# Reading the interface of a minibinder against a DUF5615 protein

One aspartate stands out on our target, a DUF5615 domain-containing protein from Acidobacteriota. It sits in a loop, where a histidine, a tyrosine and a proline of the starting 94-residue minibinder all meet it.

Target sequence: MRVFLDACIDPRVSEAFSDHEVRTAVELGWQRLKDNALVALLQDQFDVLVTADQGFEHQQNLKTLRFGLLILHVQRNKVEFYRPLFGQMQAAVAQVKPGEVIHIYGTSGAPGIMRRA

Starting binder: PSEAERFLERAREVAIEVADNFMNGISKEDLREVMREGLGEEFPDEMIDMLVKMLIKKSEEHYGPSPKVKLPTRLVYIALDELREKVEEYLRRQ

Predicted structure:
């Protein structure tokens, strides 16, 4: 899978996807793109968008997307808040389909909750 | 670097730190307080107020009106790109 990490995600989260091709928004210089411009570039270059922007799901027509969307819900953007979720992130990337959204929720001291939308 | 560029670079650093620590959002009052604490020694309150208003504007355009401001990193960059012209104009008048 070609995995894109949005700029709002701690780049060390790429450790969860070692079996995939991972790029970050900052690495590509895409951190300033408006949502529609970012989506247009992702359609042909990536299979999965990983973001913490909870509003992204509501701003896009999901039926037109050629990539899957993984939304991570954590309190702070530090890798230690993501690491308990790595197993779920790996499972979600392996199964998410184009136009599909998978939510992964972190909780203090507890395993995350995966929810398909 | 120009004074505008220094302000925008420092504003980006402080705003991203706020975004990283408050992934679920921050009140408008706390946002202003944190931005003043991060920038107030270097920059006048009027410039900091311009920044805070722009951050709130972009958050509400993206998420709708809310007592909490959410600032994913791309919104911070977008807000600062739009703020640049206003900051440059403000500094030309000083």
């Amino acid at each position: 899978m070609r995995v894109f990490l949005d700029a709002c995600i701690d780049p060390r989260v790429s450790e969860a996807f070692s079996d995939h091709e991972v790029r970050t928004a900052v690495e590509l210089g895409w951190q300033r793109l408006k949502d529609n411009a970012l989506v247009a570039l992702l359609q042909d270059q990536f299979d999965v968008l990983v973001t913490a922007d909870q509003g992204f799901e509501h701003q896009q027509n999901l039926k037109t997307l050629r990539f899957g969307l993984l939304i991570l819900h954590v309190q702070r953007n530090k890798v230690e808040f993501y690491r308990p979720l790595f197993g779920q992130m790996q499972a979600a990337v392996a199964q998410v389909k184009p136009g599909e959204v998978i939510h992964i929720y972190g909780t203090s001291g507890a395993p995350g909750i995966m929810r398909r939308a | 670097p120009s004074e505008a560029e220094r302000f925008l670079e420092r504003a980006r650093e402080v705003a991203i730190e706020v975004a990283d620590n408050f992934m679920n959002g921050i009140s408008k009052e706390d946002l202003r307080e944190v931005m003043r604490e991060g920038l107030g020694e270097e920059f006048p309150d009027e410039m900091i107020d311009m920044l805070v208003k722009m951050l709130i504007k972009k958050s509400e355009e993206h998420y709708g009106p809310s007592p909490k401001v959410k600032l994913p990193t791309r919104l911070v960059y977008i807000a600062l790109d739009e703020l640049r012209e206003k900051v440059e104009e403000y500094l030309r008048r000083q």

Every structure and outcome here is computed from models of the interface, and none is measured.

That aspartate is the target's D53, met by binder H62 and Y63 in helix 3 and P72 in a loop. Binder helix 4 lies against target A7, C8 and Q31 to D35, while the end of helix 1 and the next loop follow target V74 to N77. Substitutions always name binder residues, and each variant is built on, and compared with, the best design so far.

## D20G/R74F/I78T

Problem: Is D20G/R74F/I78T an upgrade or a downgrade for binding?

Solution: A predicted downgrade. Binder D20 starts out hydrogen-bonded to target N77, and I78 rests against target K34. Binder R74 forms salt bridges with target D6 and D35, which phenylalanine cannot do. The variant has no reliable placement, so its contacts are unknown, and any of these substitutions could be responsible.

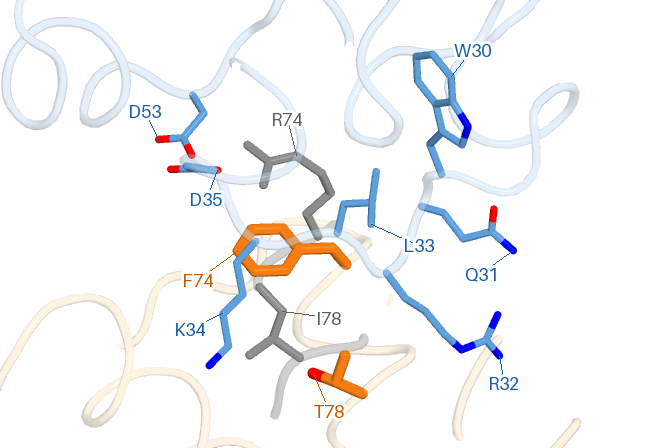
R74F and I78T near target Q31, K34 and D35, with old side chains gray, new ones orange and target residues blue. Throughout, dashed lines are the polar contacts of just the one model drawn; the text follows the consensus of the predictions, so the two can differ.

## N21G/K70R/D81S

Problem: Give a verdict on N21G/K70R/D81S: tighter, looser or the same?

Solution: Looser, the model predicts. Binder N21 only grazes target Q75 and R76, as K70 does target Q54. Serine gives up the charge with which binder D81 pairs with target R32, and glycine may loosen helix 1. With the variant's position uncertain, the cause stays open.

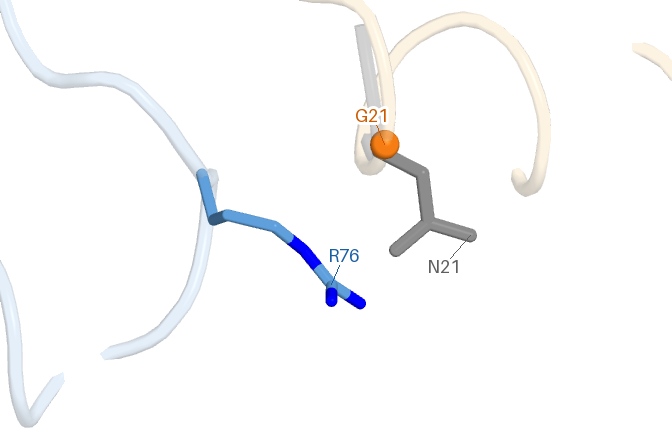
N21G beside target R76.

## N21G/R74K/Y77L

Problem: What is the net effect of N21G/R74K/Y77L on binding?

Solution: A predicted net loss, with no dependable model of the complex. Lysine keeps the charge of binder R74 but lacks the broad guanidinium tip, and arginine here reaches target D6, D35 and the L33 backbone together. Leucine also removes the binder ring lying on target Q31 and R32, so we cannot single out the lysine.

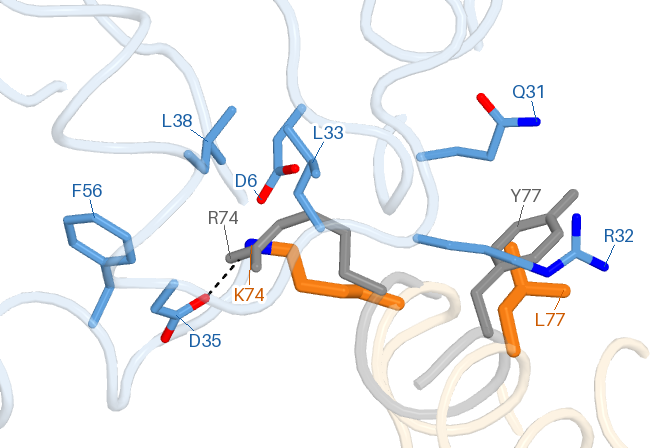
R74K and Y77L among target D6, Q31, R32 and D35.

## R74T/D81L

Problem: Does R74T/D81L upgrade or downgrade the binder?

Solution: It is a large predicted downgrade, and the binder finds no settled position. Both substitutions strip charge from helix 4, removing the partners of target D6, D35 and R32. Threonine is probably also too short to lie along target Q31 and L38 as arginine does.

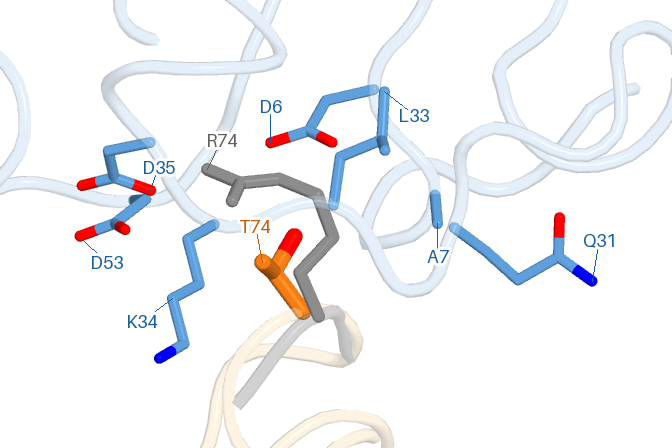
R74T laid onto the earlier design's pose, near target D6, L33 and D35.

## M23E/Y63T

Problem: Tighter, looser or unchanged with M23E/Y63T?

Solution: Far looser, by prediction. Binder M23 nestles along target V74 to N77, while Y63 hydrogen-bonds to target D53 and covers G55. No trustworthy arrangement emerges for the variant. Putting a carboxylate where methionine packs may be costly, as may shortening residue 63.

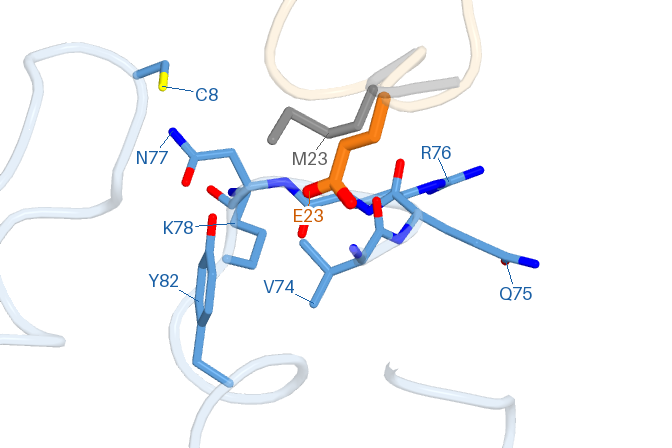
M23E laid onto the earlier design's pose, beside target V74 to N77.

## R74H/I78V

Problem: What does binding gain or lose overall with R74H/I78V?

Solution: The model gives a net loss and cannot place the binder firmly. Valine trims the binder side chain lying on target K34. Histidine, shorter than arginine and mostly neutral, seems the likelier problem beside target D6 and D35, though the pair is not separated.

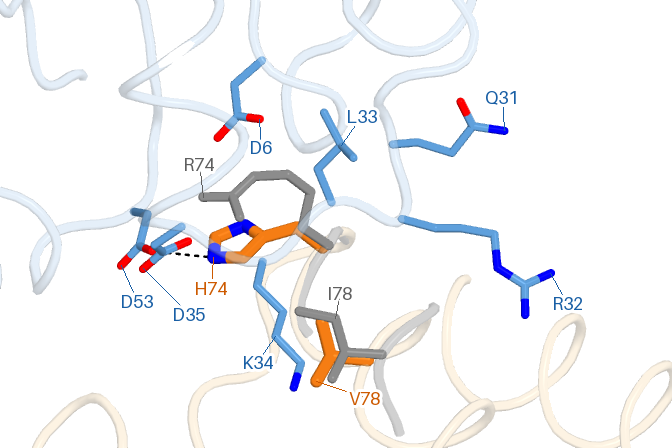
R74H and I78V near target D6, K34 and D35.

## D20K/H62W/Y77M

Problem: Would you call D20K/H62W/Y77M an upgrade or a downgrade?

Solution: A large predicted downgrade. Lysine reverses the binder's charge at target N77. Tryptophan adds bulk where binder H62 hydrogen-bonds to target D53 and Q59, and methionine replaces the ring on target Q31 and R32. All these patches change at once, and the resulting complex is too uncertain to apportion blame.

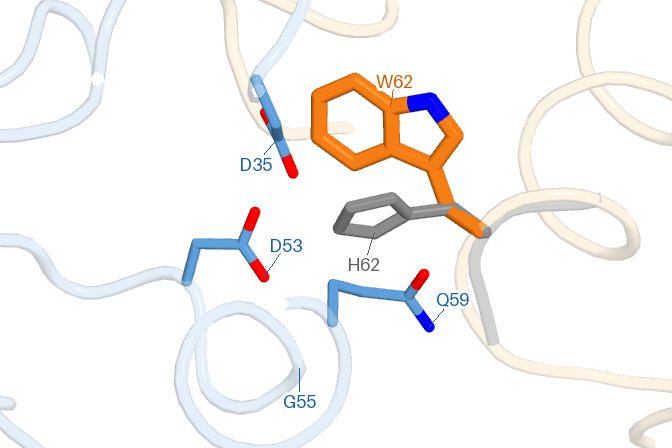
H62W laid onto the earlier design's pose, near target D35, D53, G55 and Q59.

## F22D/Y63M/D81E

Problem: What is your verdict on F22D/Y63M/D81E: tighter, looser or the same?

Solution: Much tighter, in prediction, and it becomes the best design so far. Binder residue 22 skims target Q75 before and after. M63 loses tyrosine's hydrogen bond to target D53, and E81 keeps no steady contact in place of the salt bridge to target R32. Binder H62 now packs against target D53 and G55, while M23 leaves V74.

These contacts do not explain so large a gain. Replacing a little-used phenylalanine with aspartate may suit the binder's loop, but no substitution is isolated. We do learn that the model can do without the salt bridge to target R32.

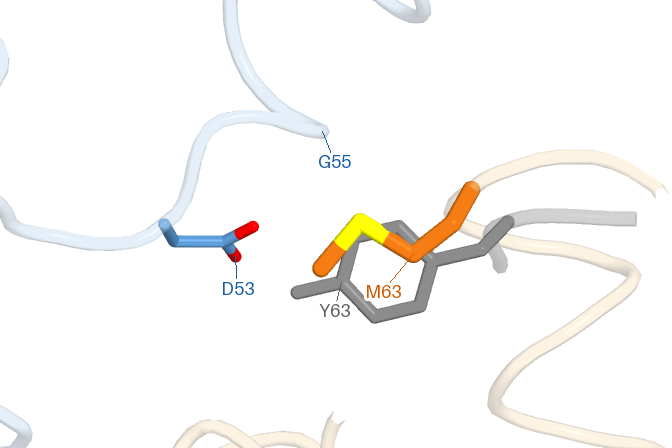
Y63M beside target D53 and G55.

## D20Y/N21Q

Problem: What net effect does D20Y/N21Q have on binding?

Solution: A large predicted loss, leaving the binder's placement unresolved. In the best design so far, binder D20 hydrogen-bonds to target N77, including backbone to backbone, and N21 to target R76. Larger side chains may disturb this close approach.

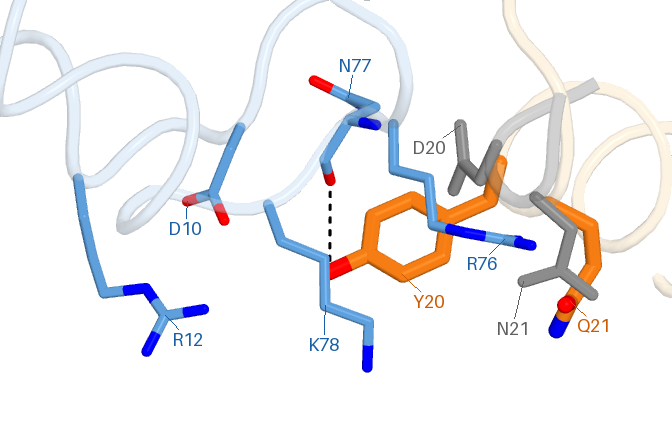
D20Y and N21Q near target R76, N77 and K78.

## M63L/Y77F

Problem: Is M63L/Y77F a step up or a step down?

Solution: A long step down in predicted binding, with no convincing fit. Binder M63 only brushes target D53 and G55, and phenylalanine keeps the ring that lies on target Q31 and R32. Leucine's branching or the missing hydroxyl might matter, but the old contacts do not account for the drop.

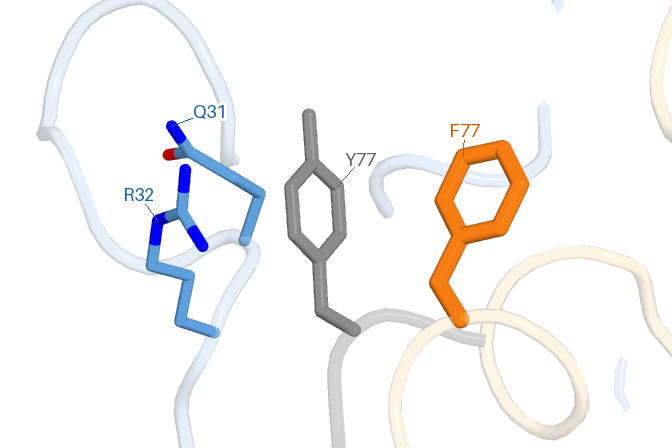
Y77F laid onto the earlier design's pose, beside target Q31 and R32.

## M23S/R74Y/Y77D

Problem: Does M23S/R74Y/Y77D bind more tightly, more loosely or equally?

Solution: Far more loosely, the model suggests, and it offers no firm arrangement. Serine removes most of the binder side chain along target Q75 to N77, and aspartate removes the ring on target Q31 and R32. Tyrosine cannot replace the salt bridges of binder R74, which in the best design so far also touches target F56.

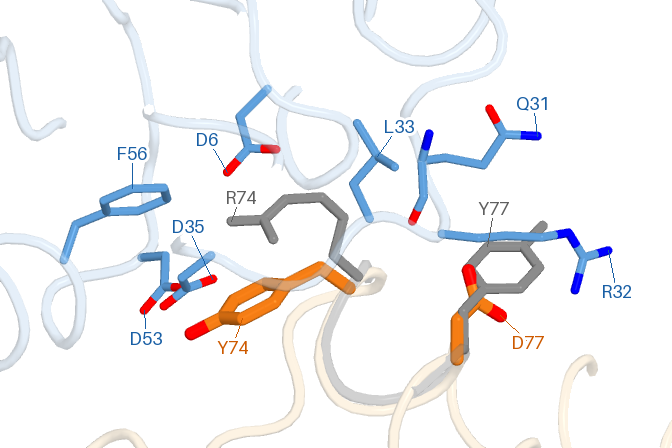
R74Y and Y77D laid onto the earlier design's pose, near target D6, Q31, R32 and D35.

## M23Q/H62Q

Problem: On balance, what does M23Q/H62Q do to binding?

Solution: It brings a large predicted loss and an uncertain complex. Glutamine is about as long as methionine but more polar, so it may pack less well along target Q75 to N77. At binder position 62 it can still hydrogen-bond, but lacks the ring resting on target D53 and G55.

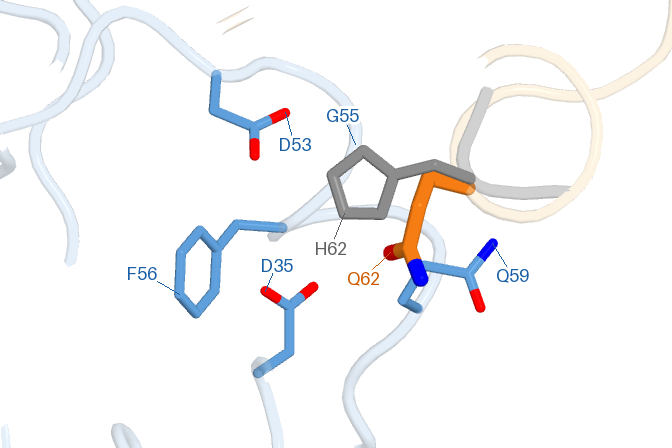
H62Q laid onto the earlier design's pose, near target D53, G55 and Q59.

## K70R/R74P/I78V

Problem: Upgrade or downgrade for K70R/R74P/I78V?

Solution: A large predicted downgrade, without a credible placement. The binder substitutions near target Q54 and K34 are chemically mild. Proline is the natural suspect, since it abandons the salt bridges to target D6 and D35 and could distort helix 4.

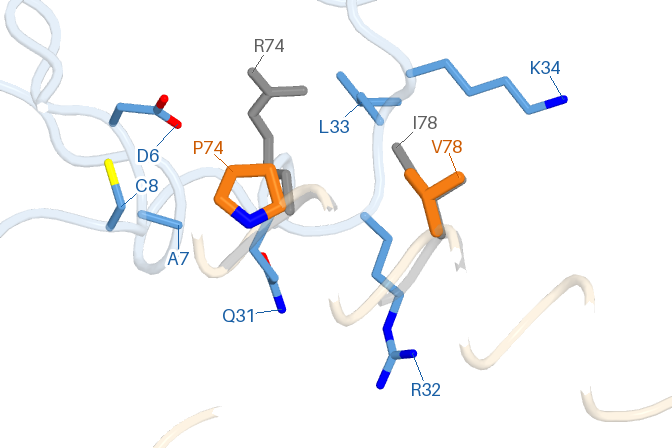
R74P and I78V laid onto the earlier design's pose, near target D6, Q31 and K34.

## H62R/M63Y

Problem: How do you judge H62R/M63Y: tighter, looser or the same?

Solution: Tighter, by prediction, making this the best design so far, with F22D and D81E carried along. Where binder H62 hydrogen-bonds to target D53 and Q59, R62 instead forms salt bridges with D35 and D53, still packing on G55. The restored binder Y63 again hydrogen-bonds to target D53 and covers G55. A long, positive side chain plausibly suits these acids, though the gain belongs to the pair.

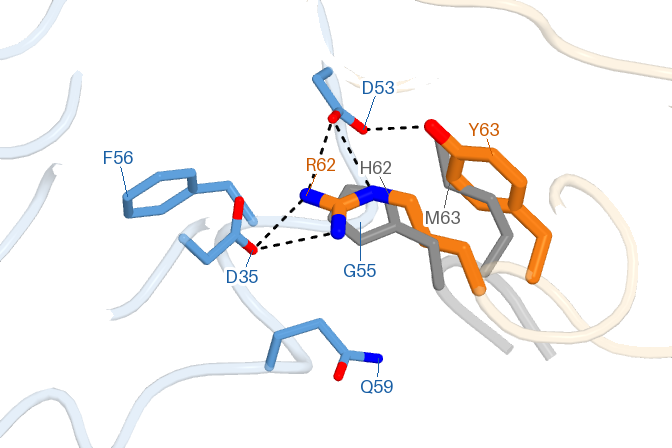
H62R and M63Y near target D35, D53 and G55.

## Y63H/I78T

Problem: What is the net effect on binding of Y63H/I78T?

Solution: Essentially none is predicted, and the best design so far stands. Binder H63 loses the hydrogen bond and only skirts target D53 and G55, while T78 scarcely reaches target K34. Both original contacts appear dispensable here, perhaps because binder R62 still holds target D53.

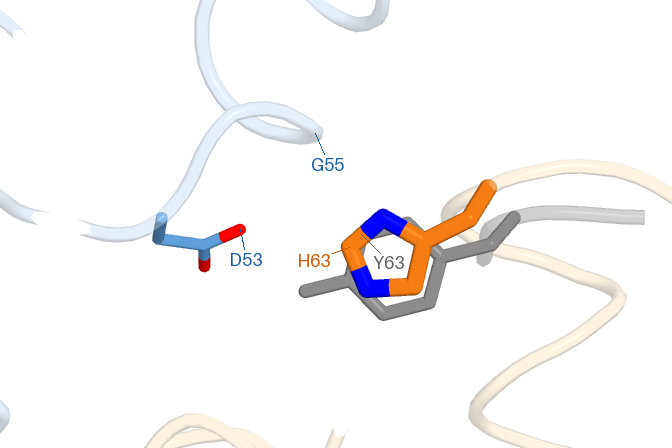
Y63H beside target D53 and G55.

## R62G/R74E

Problem: Is R62G/R74E an upgrade or a downgrade?

Solution: A large predicted downgrade, with no secure fit. Glycine removes the binder's salt bridges from position 62 to target D35 and D53. Glutamate at 74 would bring negative charge toward target D6 and D35, probably replacing attraction with repulsion.

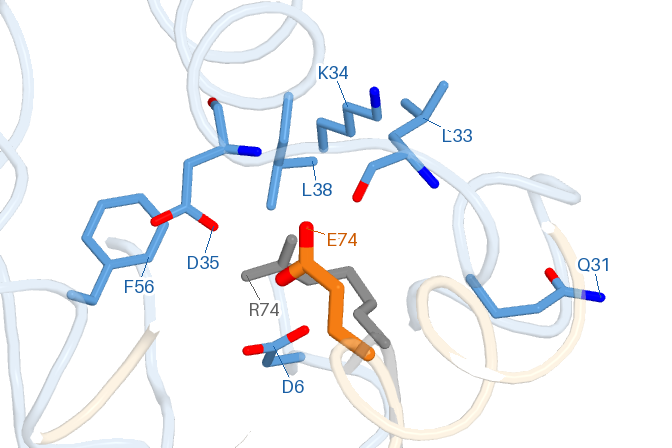
R74E laid onto the earlier design's pose, near target D6, L33 and D35.

## D22H/Y63F

Problem: Give a verdict on D22H/Y63F: tighter, looser or the same?

Solution: About the same, in prediction, so neither substitution is kept. Binder H22, like aspartate, only grazes target Q75. F63 still covers target G55 but cannot hydrogen-bond to D53. Elsewhere, binder M23 regains target V74 and K70 hydrogen-bonds to Q54, while N21 loses its backbone hydrogen bond to R76. These shifts may cancel, or the tyrosine hydroxyl may simply contribute little.

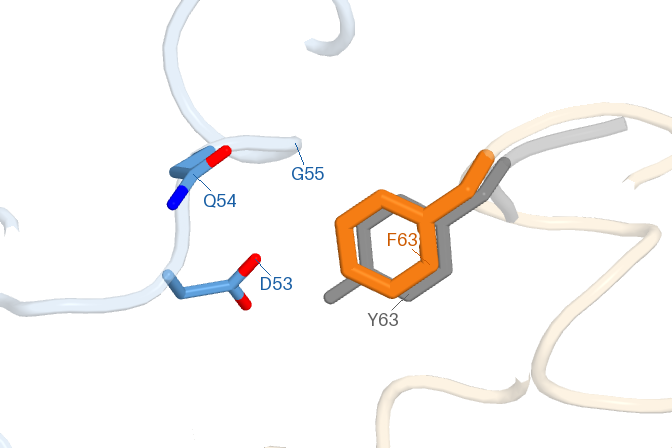
Y63F beside target D53, Q54 and G55.

## What this target asks of a binder

The best design overall comes from the H62R/M63Y variant and differs from the start by F22D/H62R/D81E. Its interface is modelled with confidence, and its predicted binding is far better than the starting design's.

Final binder: PSEAERFLERAREVAIEVADNDMNGISKEDLREVMREGLGEEFPDEMIDMLVKMLIKKSEERYGPSPKVKLPTRLVYIALEELREKVEEYLRRQ

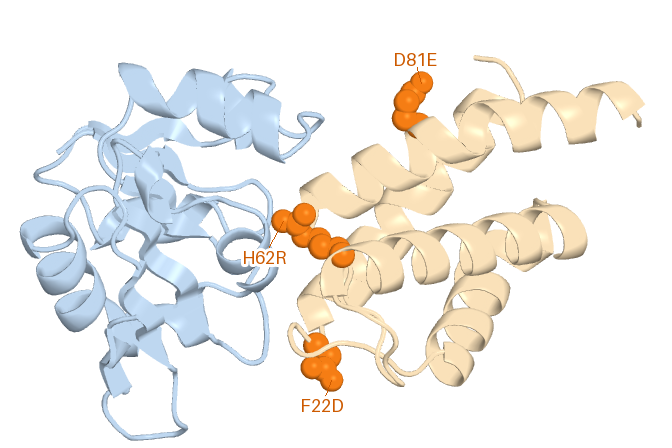
The final complex, with the target pale blue, the binder pale orange and the side chains that differ from the start as orange spheres.

The predictions favor long, positive side chains facing the target's acids: binder R74 for D6 and D35, and R62 for D35 and D53. Around them, binder P72 rests on target D53, T73 meets A7 and C8, and Y77 lies on Q31 and R32. Along target Q75 to N77, the models favor the compact, polar D20 and N21 and the flexible, nonpolar M23.

There is more freedom at binder position 63, where tyrosine, phenylalanine, histidine and methionine all appear in designs that fare well. Threonine is tolerated at 78, as are aspartate and histidine at 22, and position 81 needs no salt bridge.

The predictions argue against replacing binder R74, Y77, M23, D20 or N21, and against putting negative charge opposite the target's aspartates. Every variant altering those residues fares worse, although each carries other substitutions too, so their individual importance remains an inference.